The starting design is an antibody Fv that lies against helices and neighbouring loops of DhaM, the phosphoryl donor subunit of PEP-dependent dihydroxyacetone kinase 1 from Listeria innocua serovar 6a.

Target sequence: MAKPYGVVIISHSKDVAKGVHDIIKEIAPDVSITHAGGTEDGRIGTSFDTVNEAIESNEADKVYTFYDLGSAKMNIETVEEISEKEIILFNAPILEGAYATAAQIQMDEKPEVIAANLKTIEIK

Starting design: VH: QVQLQESGPGLVKPSQTLSLTCSFSGFSPSKKSRRVGWIRQPSGKGLEWLAHINSKDEKTYNPSLKSRLTISKDTSKNQVSLKITSVTAADTAVYFCAHPYGGIGAFSYWGQGTLVTVSS VL: DIQMTQSTSSLSASVGDRVTITCRASQSIYKFLNWYQQKPGKAVKLLIYYAFLLRSGVPSRFSGSGSGTDYTLTISSLQQEDFATYFCQQSFDETVTFGQGTKLEIK

This is the structural model for those sequences.
Amino acid sequence: MAKPYGVVIISHSKDVAKGVHDIIKEIAPDVSITHAGGTEDGRIGTSFDTVNEAIESNEADKVYTFYDLGSAKMNIETVEEISEKEIILFNAPILEGAYATAAQIQMDEKPEVIAANLKTIEIK
Amino acid sequence: QVQLQESGPGLVKPSQTLSLTCSFSGFSPSKKSRRVGWIRQPSGKGLEWLAHINSKDEKTYNPSLKSRLTISKDTSKNQVSLKITSVTAADTAVYFCAHPYGGIGAFSYWGQGTLVTVSS
Amino acid sequence: DIQMTQSTSSLSASVGDRVTITCRASQSIYKFLNWYQQKPGKAVKLLIYYAFLLRSGVPSRFSGSGSGTDYTLTISSLQQEDFATYFCQQSFDETVTFGQGTKLEIK
Repeated sequence: MAKPYGVVIISHSKDVAKGVHDIIKEIAPDVSITHAGGTEDGRIGTSFDTVNEAIESNEADKVYTFYDLGSAKMNIETVEEISEKEIILFNAPILEGAYATAAQIQMDEKPEVIAANLKTIEIK
Repeated sequence: QVQLQESGPGLVKPSQTLSLTCSFSGFSPSKKSRRVGWIRQPSGKGLEWLAHINSKDEKTYNPSLKSRLTISKDTSKNQVSLKITSVTAADTAVYFCAHPYGGIGAFSYWGQGTLVTVSS
Repeated sequence: DIQMTQSTSSLSASVGDRVTITCRASQSIYKFLNWYQQKPGKAVKLLIYYAFLLRSGVPSRFSGSGSGTDYTLTISSLQQEDFATYFCQQSFDETVTFGQGTKLEIK
């Protein structure tokens, strides 16, 4: 049942990360989707440990990551330096980016098609 | 390989019930919210959705035709059936079954269609 | 339910032309809009879903855009095999509605 790619959702808010996850899981039930949000003690922010756990616990060895704010991006980049997974960090609106990517993975789209489609919503 | 094949009577007389069957293969629907649906196209006209049914037996009908439509499934045979009661010449069309992949709502797999003519 | 309108029923164009086909929804559908191609004697083919996601195997000259109520399908350089009828379809709610179709004919 595992798809070759997964999705990881990283937010400064625990509730935002979970909400985005729940929406995406409904449309992409066969895709491994993991999430992290907030600090370890539940405040607004991000933590390396929760971001790392969300990435490493994903069933796929290749993951698309989506984030809301700059420090979430920095934690993803730090995990990328040490992880054996292929981490694809993409600067798109967190909900739309995660939705579009999960939908394509669910549809078994090829990696080059997924990347090309996502460029149209990339934040510059 | 996902495949869908429609089966129908070809010719039906006015006022009778039209029965259609969609046989599908090459996939088992995932355990969540997958749909199989019926769409028709009168000659030279557009596409009209009729009904769909998911793996949980939840049924949705085109509101304008709901009183005449019954959709059902036979999971053991990988079949979905549609009945249209009290047919008229307006029900003459090519009938397609189609399957959206996942919960996305886009019909990614279509049958080739079967023509049904309502004529005396 | 949500009405989908393709105001142009037929377009004539030449090979090499850039073609735009439009679709309007009666309410915001938040990019839950799909495009299909139908040729005589062939199965209906999904081209684009979620307004802009090109399906694998569909040529890159096809693209989709739009938001809210207004959506477009664009063919950047028309090829002979692109002469077909194109339908939009909303996937925002539980019911399904298609646009009336736009037939693209060779000039």

Numbering is sequential along each chain. Binder residues carry VH or VL, and unprefixed residues are the target's.

The light chain supplies most contacts. VL Y49, Y50, F52 and L53 cover a surface running from E96 to I121, VL K31 pairs with E96, and VL S56 hydrogen-bonds to E109 and the K110 backbone. The third VH loop rests on A103, Q106 and M107, while VH K32 meets P29. All structures and binding outcomes here are computed, not measured.

## Round 1

VH S30Y + VL R55L is predicted to weaken binding sharply. VH S30 grazed P29 and D30, and VL R55 grazed M107 and E109. The variant cannot be placed reliably, so crowding by tyrosine and loss of positive charge near E109 are only possible explanations. Neither change is kept.

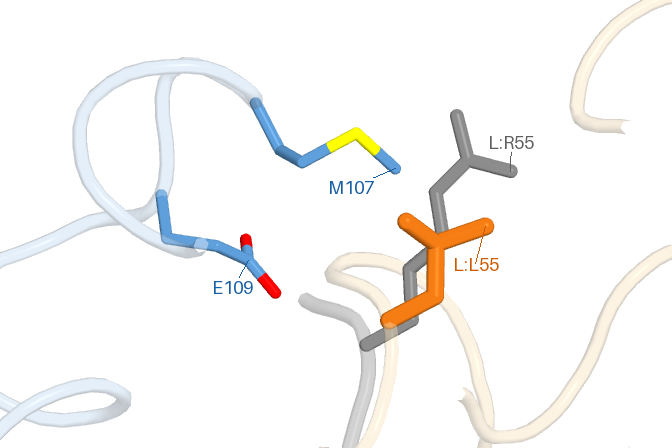
VL R55L near M107 and E109, with the old side chain gray, the new one orange and target residues blue. Only one of the repeated predictions is pictured each time, with dashes for its possible hydrogen bonds; only those that persist from model to model count as bonds in the text.

## Round 2

VH R34S + VH I104L is predicted to strengthen binding and becomes the best design so far. Leucine keeps isoleucine's contact with A103 and also reaches I27, perhaps because it branches farther from the backbone. Neither residue at VH 34 steadily touches the target, but neighbouring VH S33 gains a hydrogen bond to D30. Either change could be responsible.

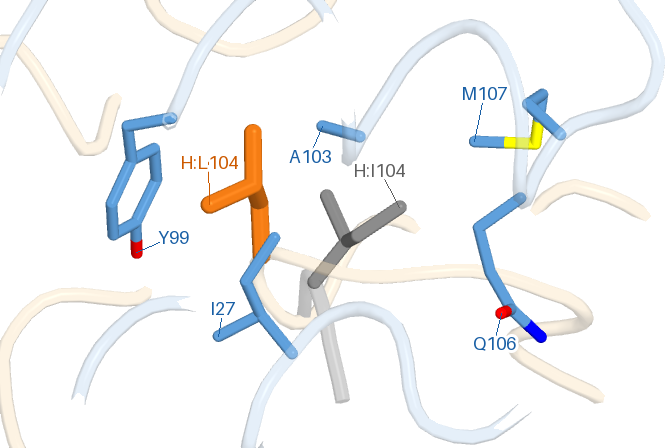
VH I104L among target I27, Y99, A103, Q106 and M107.

## Round 3

With VH Y101R + VL L54V, predicted binding strengthens, and both changes carry forward. The tyrosine only brushed Q106 and M107. Arginine lies against M107, bonds to Q106 through its backbone and forms a salt bridge with D108, which plausibly outweighs repulsion from nearby K3. VL 54 keeps its backbone hydrogen bond to N117.

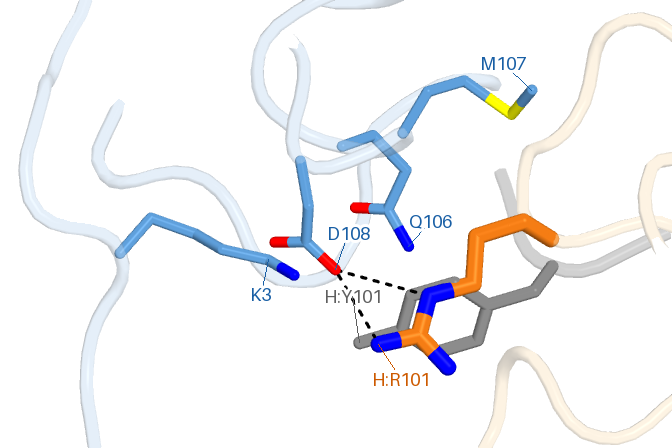
VH Y101R with target K3, Q106, M107 and D108.

## Round 4

VH G103Y + VL V54H greatly weakens predicted binding and is discarded. Both original residues bonded through their backbones, VH G103 to I27 and VL V54 to N117. A ring replacing glycine may obstruct that close approach, though there is no dependable structure to check.

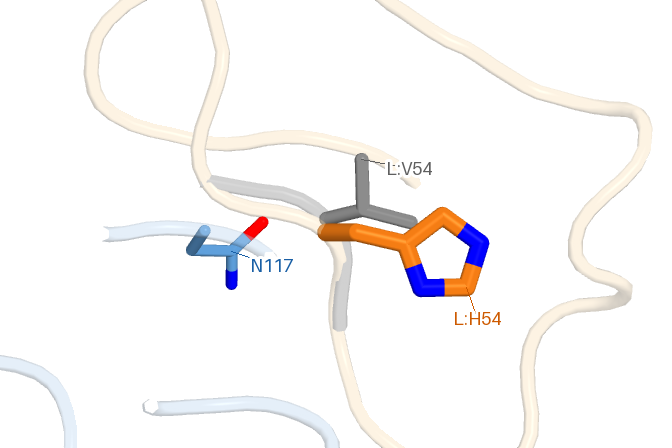
VL V54H beside target N117.

## Round 5

VL F32V + VL Y50N + VL S56Y leaves predicted binding about level and is not adopted. Removing the two rings gives up most of their contact with Y99. The new tyrosine loses serine's side-chain bond to E109 but lies against K110 and V113, so gains may offset losses.

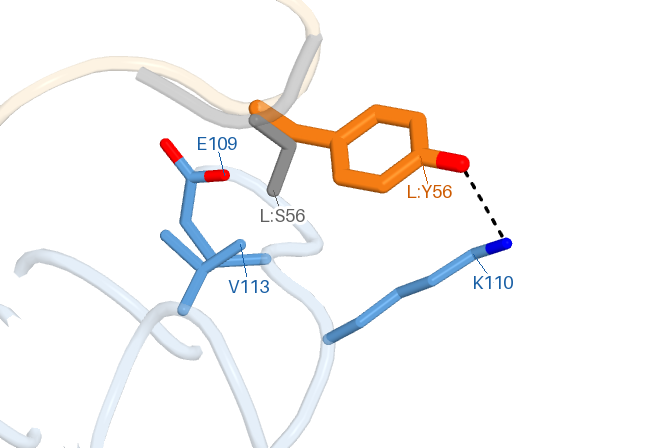
VL S56Y with target E109, K110 and V113.

## Round 6

Binding is predicted to weaken with VH K32M + VH S33Y + VL S56H, so the round 3 design stays. Methionine still meets P29, and tyrosine trades the D30 hydrogen bond for bonds to E26. Histidine holds E109 but loses the K110 backbone. The third VH loop also sheds contacts with I27, Q106 and M107, which may add to the cost.

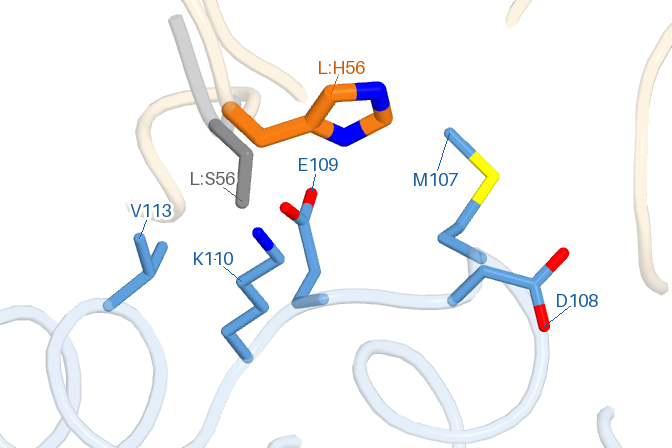
VL S56H near target E109, K110 and V113.

## Round 7

VH R101Y + VL S56K is predicted to weaken binding severely and is dropped. It removes the arginine that paired with D108 and the serine that bonded to E109 and K110, and no reliable arrangement emerges. Earlier designs accommodated VH Y101, so suspicion falls on the lysine or the combination.

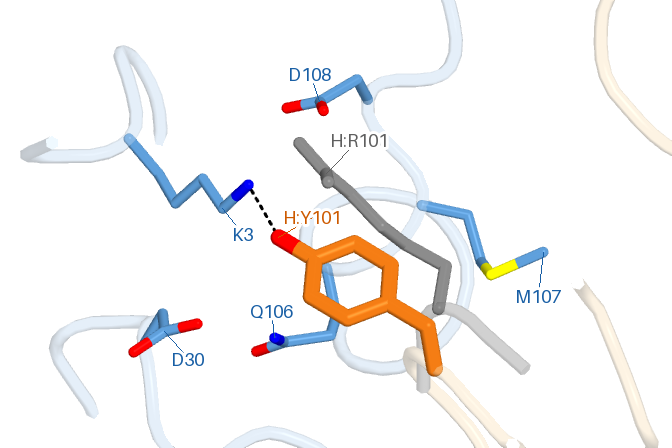
VH R101Y near target K3, Q106, M107 and D108.

## Round 8

VH K31S + VL V54L makes little difference to predicted binding and is set aside. Serine gives up lysine's salt bridge with D30, suggesting that this pair is dispensable. Leucine makes the same backbone bond to N117 as valine.

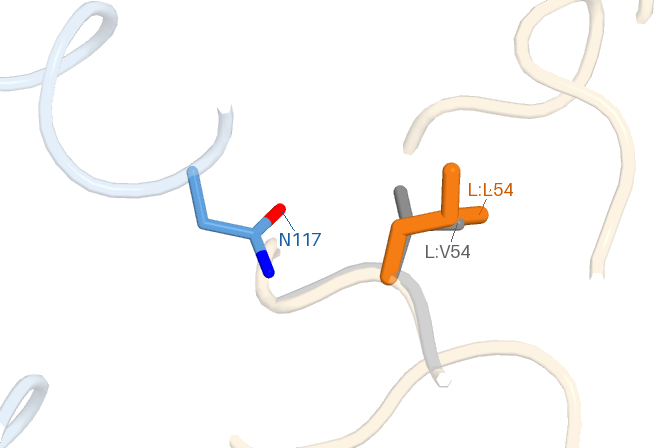
VL V54L beside target N117.

## Round 9

After VL Y50R + VL V54S, predicted binding is much the same, and the best design so far stands. Arginine preserves the Y99 contact and pairs with E96, but VL K31 loses its own bridge to E96, so one pair appears simply to replace another. Serine retains the backbone bond to N117.

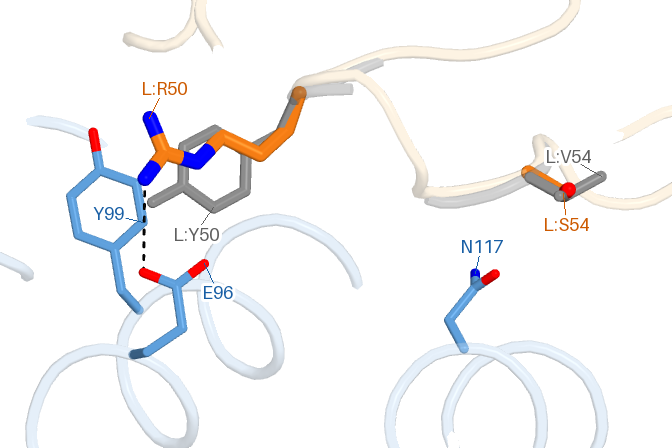
VL Y50R and VL V54S with target E96, Y99 and N117.

## Round 10

VH K32Y + VH G103L + VH L104W is predicted to weaken binding and is not kept. VH 32 shifts from P29 to D30. Leucine touches E26 and I27 but lacks glycine's backbone bond to I27, while tryptophan keeps I27 and Y99 and loses A103. VH R101 also lets go of Q106 and M107, as though the extra bulk displaces the loop.

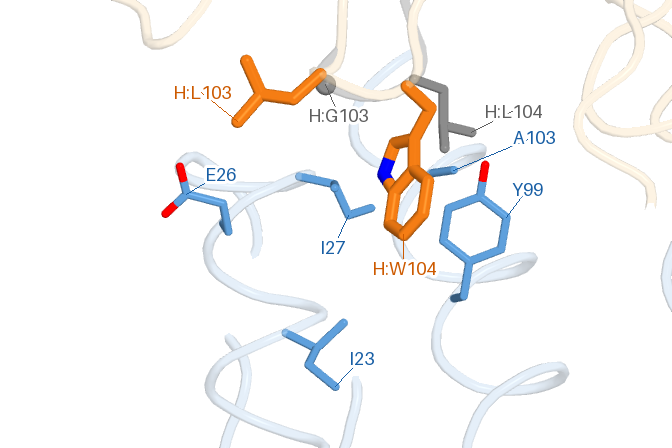
VH G103L and VH L104W near target E26, I27, Y99 and A103.

## Round 11

VL K31R + VL R55K weakens predicted binding and is rejected. The E96 salt bridge survives, and lysine adds one to E109, which VL R55 only skimmed. Elsewhere, VH L104 loses packing against A103, VL F32 against Y99 and VL Y49 against E109. Even swaps that preserve charge may cost more in fit than a salt bridge repays.

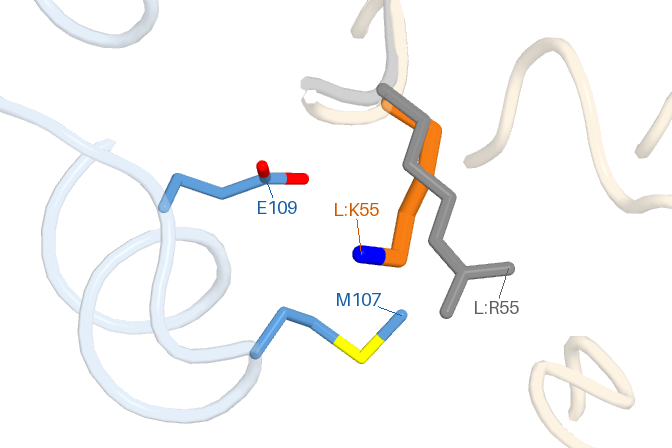
VL R55K with target M107 and E109.

## Round 12

Predicted binding holds steady with VH G102A + VL D93T, and neither is adopted. Alanine's methyl group settles against Q106 and M107, which glycine hardly reached, but VH R101 loses its backbone bond to Q106, possibly cancelling the gain. VL 93 has no lasting contact in either form.

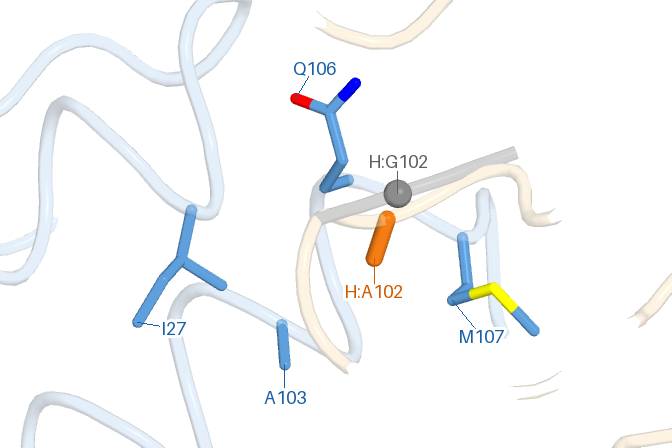
VH G102A among target I27, A103, Q106 and M107.

## Round 13

VL Y49N + VL Y50V + VL V54N is predicted to weaken binding drastically and is discarded. The tyrosines covered Y99, M107 and E109, and VL V54 bonded to N117. The variant has no trustworthy placement. Other replacements at VL 50 and 54 were tolerated, which points toward the framework residue VL Y49 without isolating it.

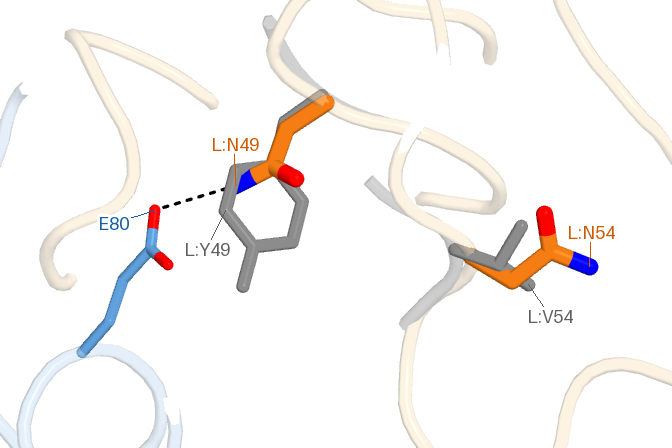
VL Y49N and VL V54N with target E80, the old binder overlaid on the new pose.

## Round 14

VH K31D + VH S34D has no clear effect on predicted binding and is not retained. The salt bridge from VH 31 to D30 becomes a meeting of like charges, perhaps compensated by new hydrogen bonds to D30 from VH S30 and the VH D31 backbone. VH 34 still makes no steady contact.

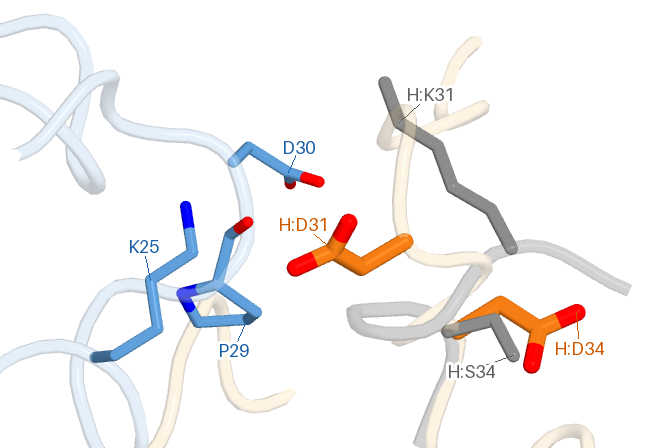
VH K31D and VH S34D near target K25, P29 and D30, the old binder overlaid on the new pose.

## Round 15

VH K31S + VH G102A + VH A106V is predicted to strengthen binding and becomes the best design so far. Alanine fits against A103, Q106 and M107, while VL Y49 gains A103 and VL Y50 gains E96. The D30 salt bridge and the packing of VH L104 disappear, and VH 106 has no steady contact before or after. The first two changes appeared in neutral rounds, so valine may help indirectly by shaping the loop, but the contacts cannot establish this.

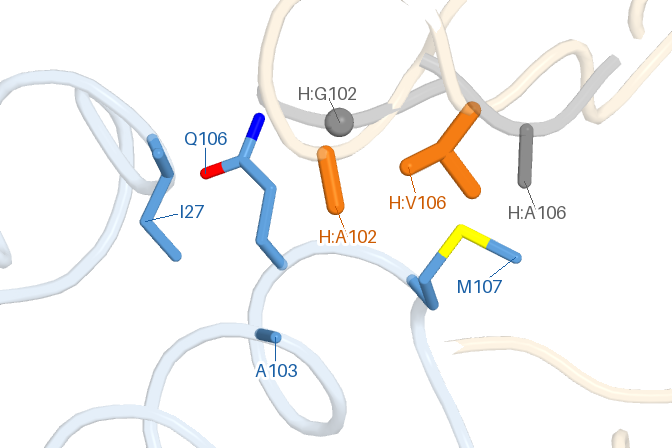
VH G102A and VH A106V with target I27, A103, Q106 and M107.

## Round 16

VH P29L + VH S34N + VL E94N weakens predicted binding and is dropped. None of these positions steadily contacts the target in either design, yet VH K32 loses P29 and VH R101 loses its hydrogen bonds to Q106. Altered loop shape is a plausible cause.

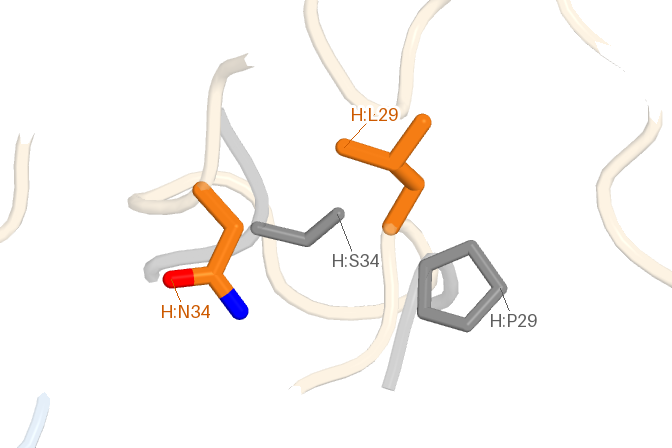
VH P29L and VH S34N, with no target residue close enough to draw.

## The resulting design

The round 15 design is best overall, with much stronger predicted binding than the start. It carries VH K31S + R34S + Y101R + G102A + I104L + A106V and VL L54V.

Final design: VH: QVQLQESGPGLVKPSQTLSLTCSFSGFSPSSKSSRVGWIRQPSGKGLEWLAHINSKDEKTYNPSLKSRLTISKDTSKNQVSLKITSVTAADTAVYFCAHPRAGLGVFSYWGQGTLVTVSS VL: DIQMTQSTSSLSASVGDRVTITCRASQSIYKFLNWYQQKPGKAVKLLIYYAFLVRSGVPSRFSGSGSGTDYTLTISSLQQEDFATYFCQQSFDETVTFGQGTKLEIK

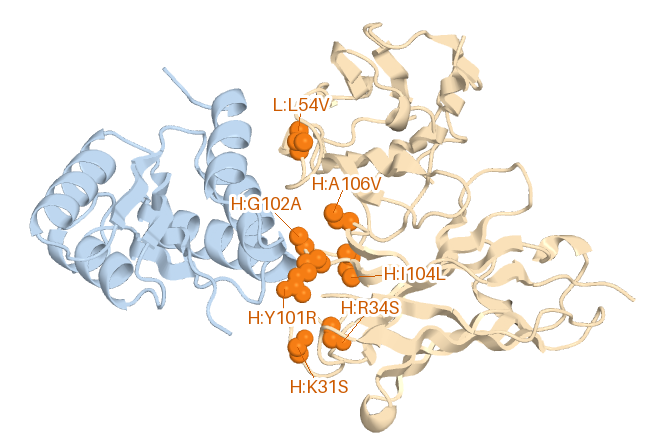
The final complex, with the target pale blue, the binder pale orange and side chains that differ from the start as orange spheres.

The predictions favor close packing around A103, Q106 and M107, supplied by a small side chain at VH 102 and tyrosine at VL 49, with arginine at VH 101 reaching D108. They favor glycine at VH 103 for the backbone bond to I27, and serines at VH 33 and VL 56 for bonds to D30 and E109. Hydrophobic VL F52 and L53 cover I121 and A100, though neither was varied. VH 31, VL 50 and VL 54 accept several side chains.

Because changes always came in groups, the cautions are inferences: avoid bulk at VH 103, keep VL Y49 and VL R55, and do not add a salt bridge at the expense of existing packing.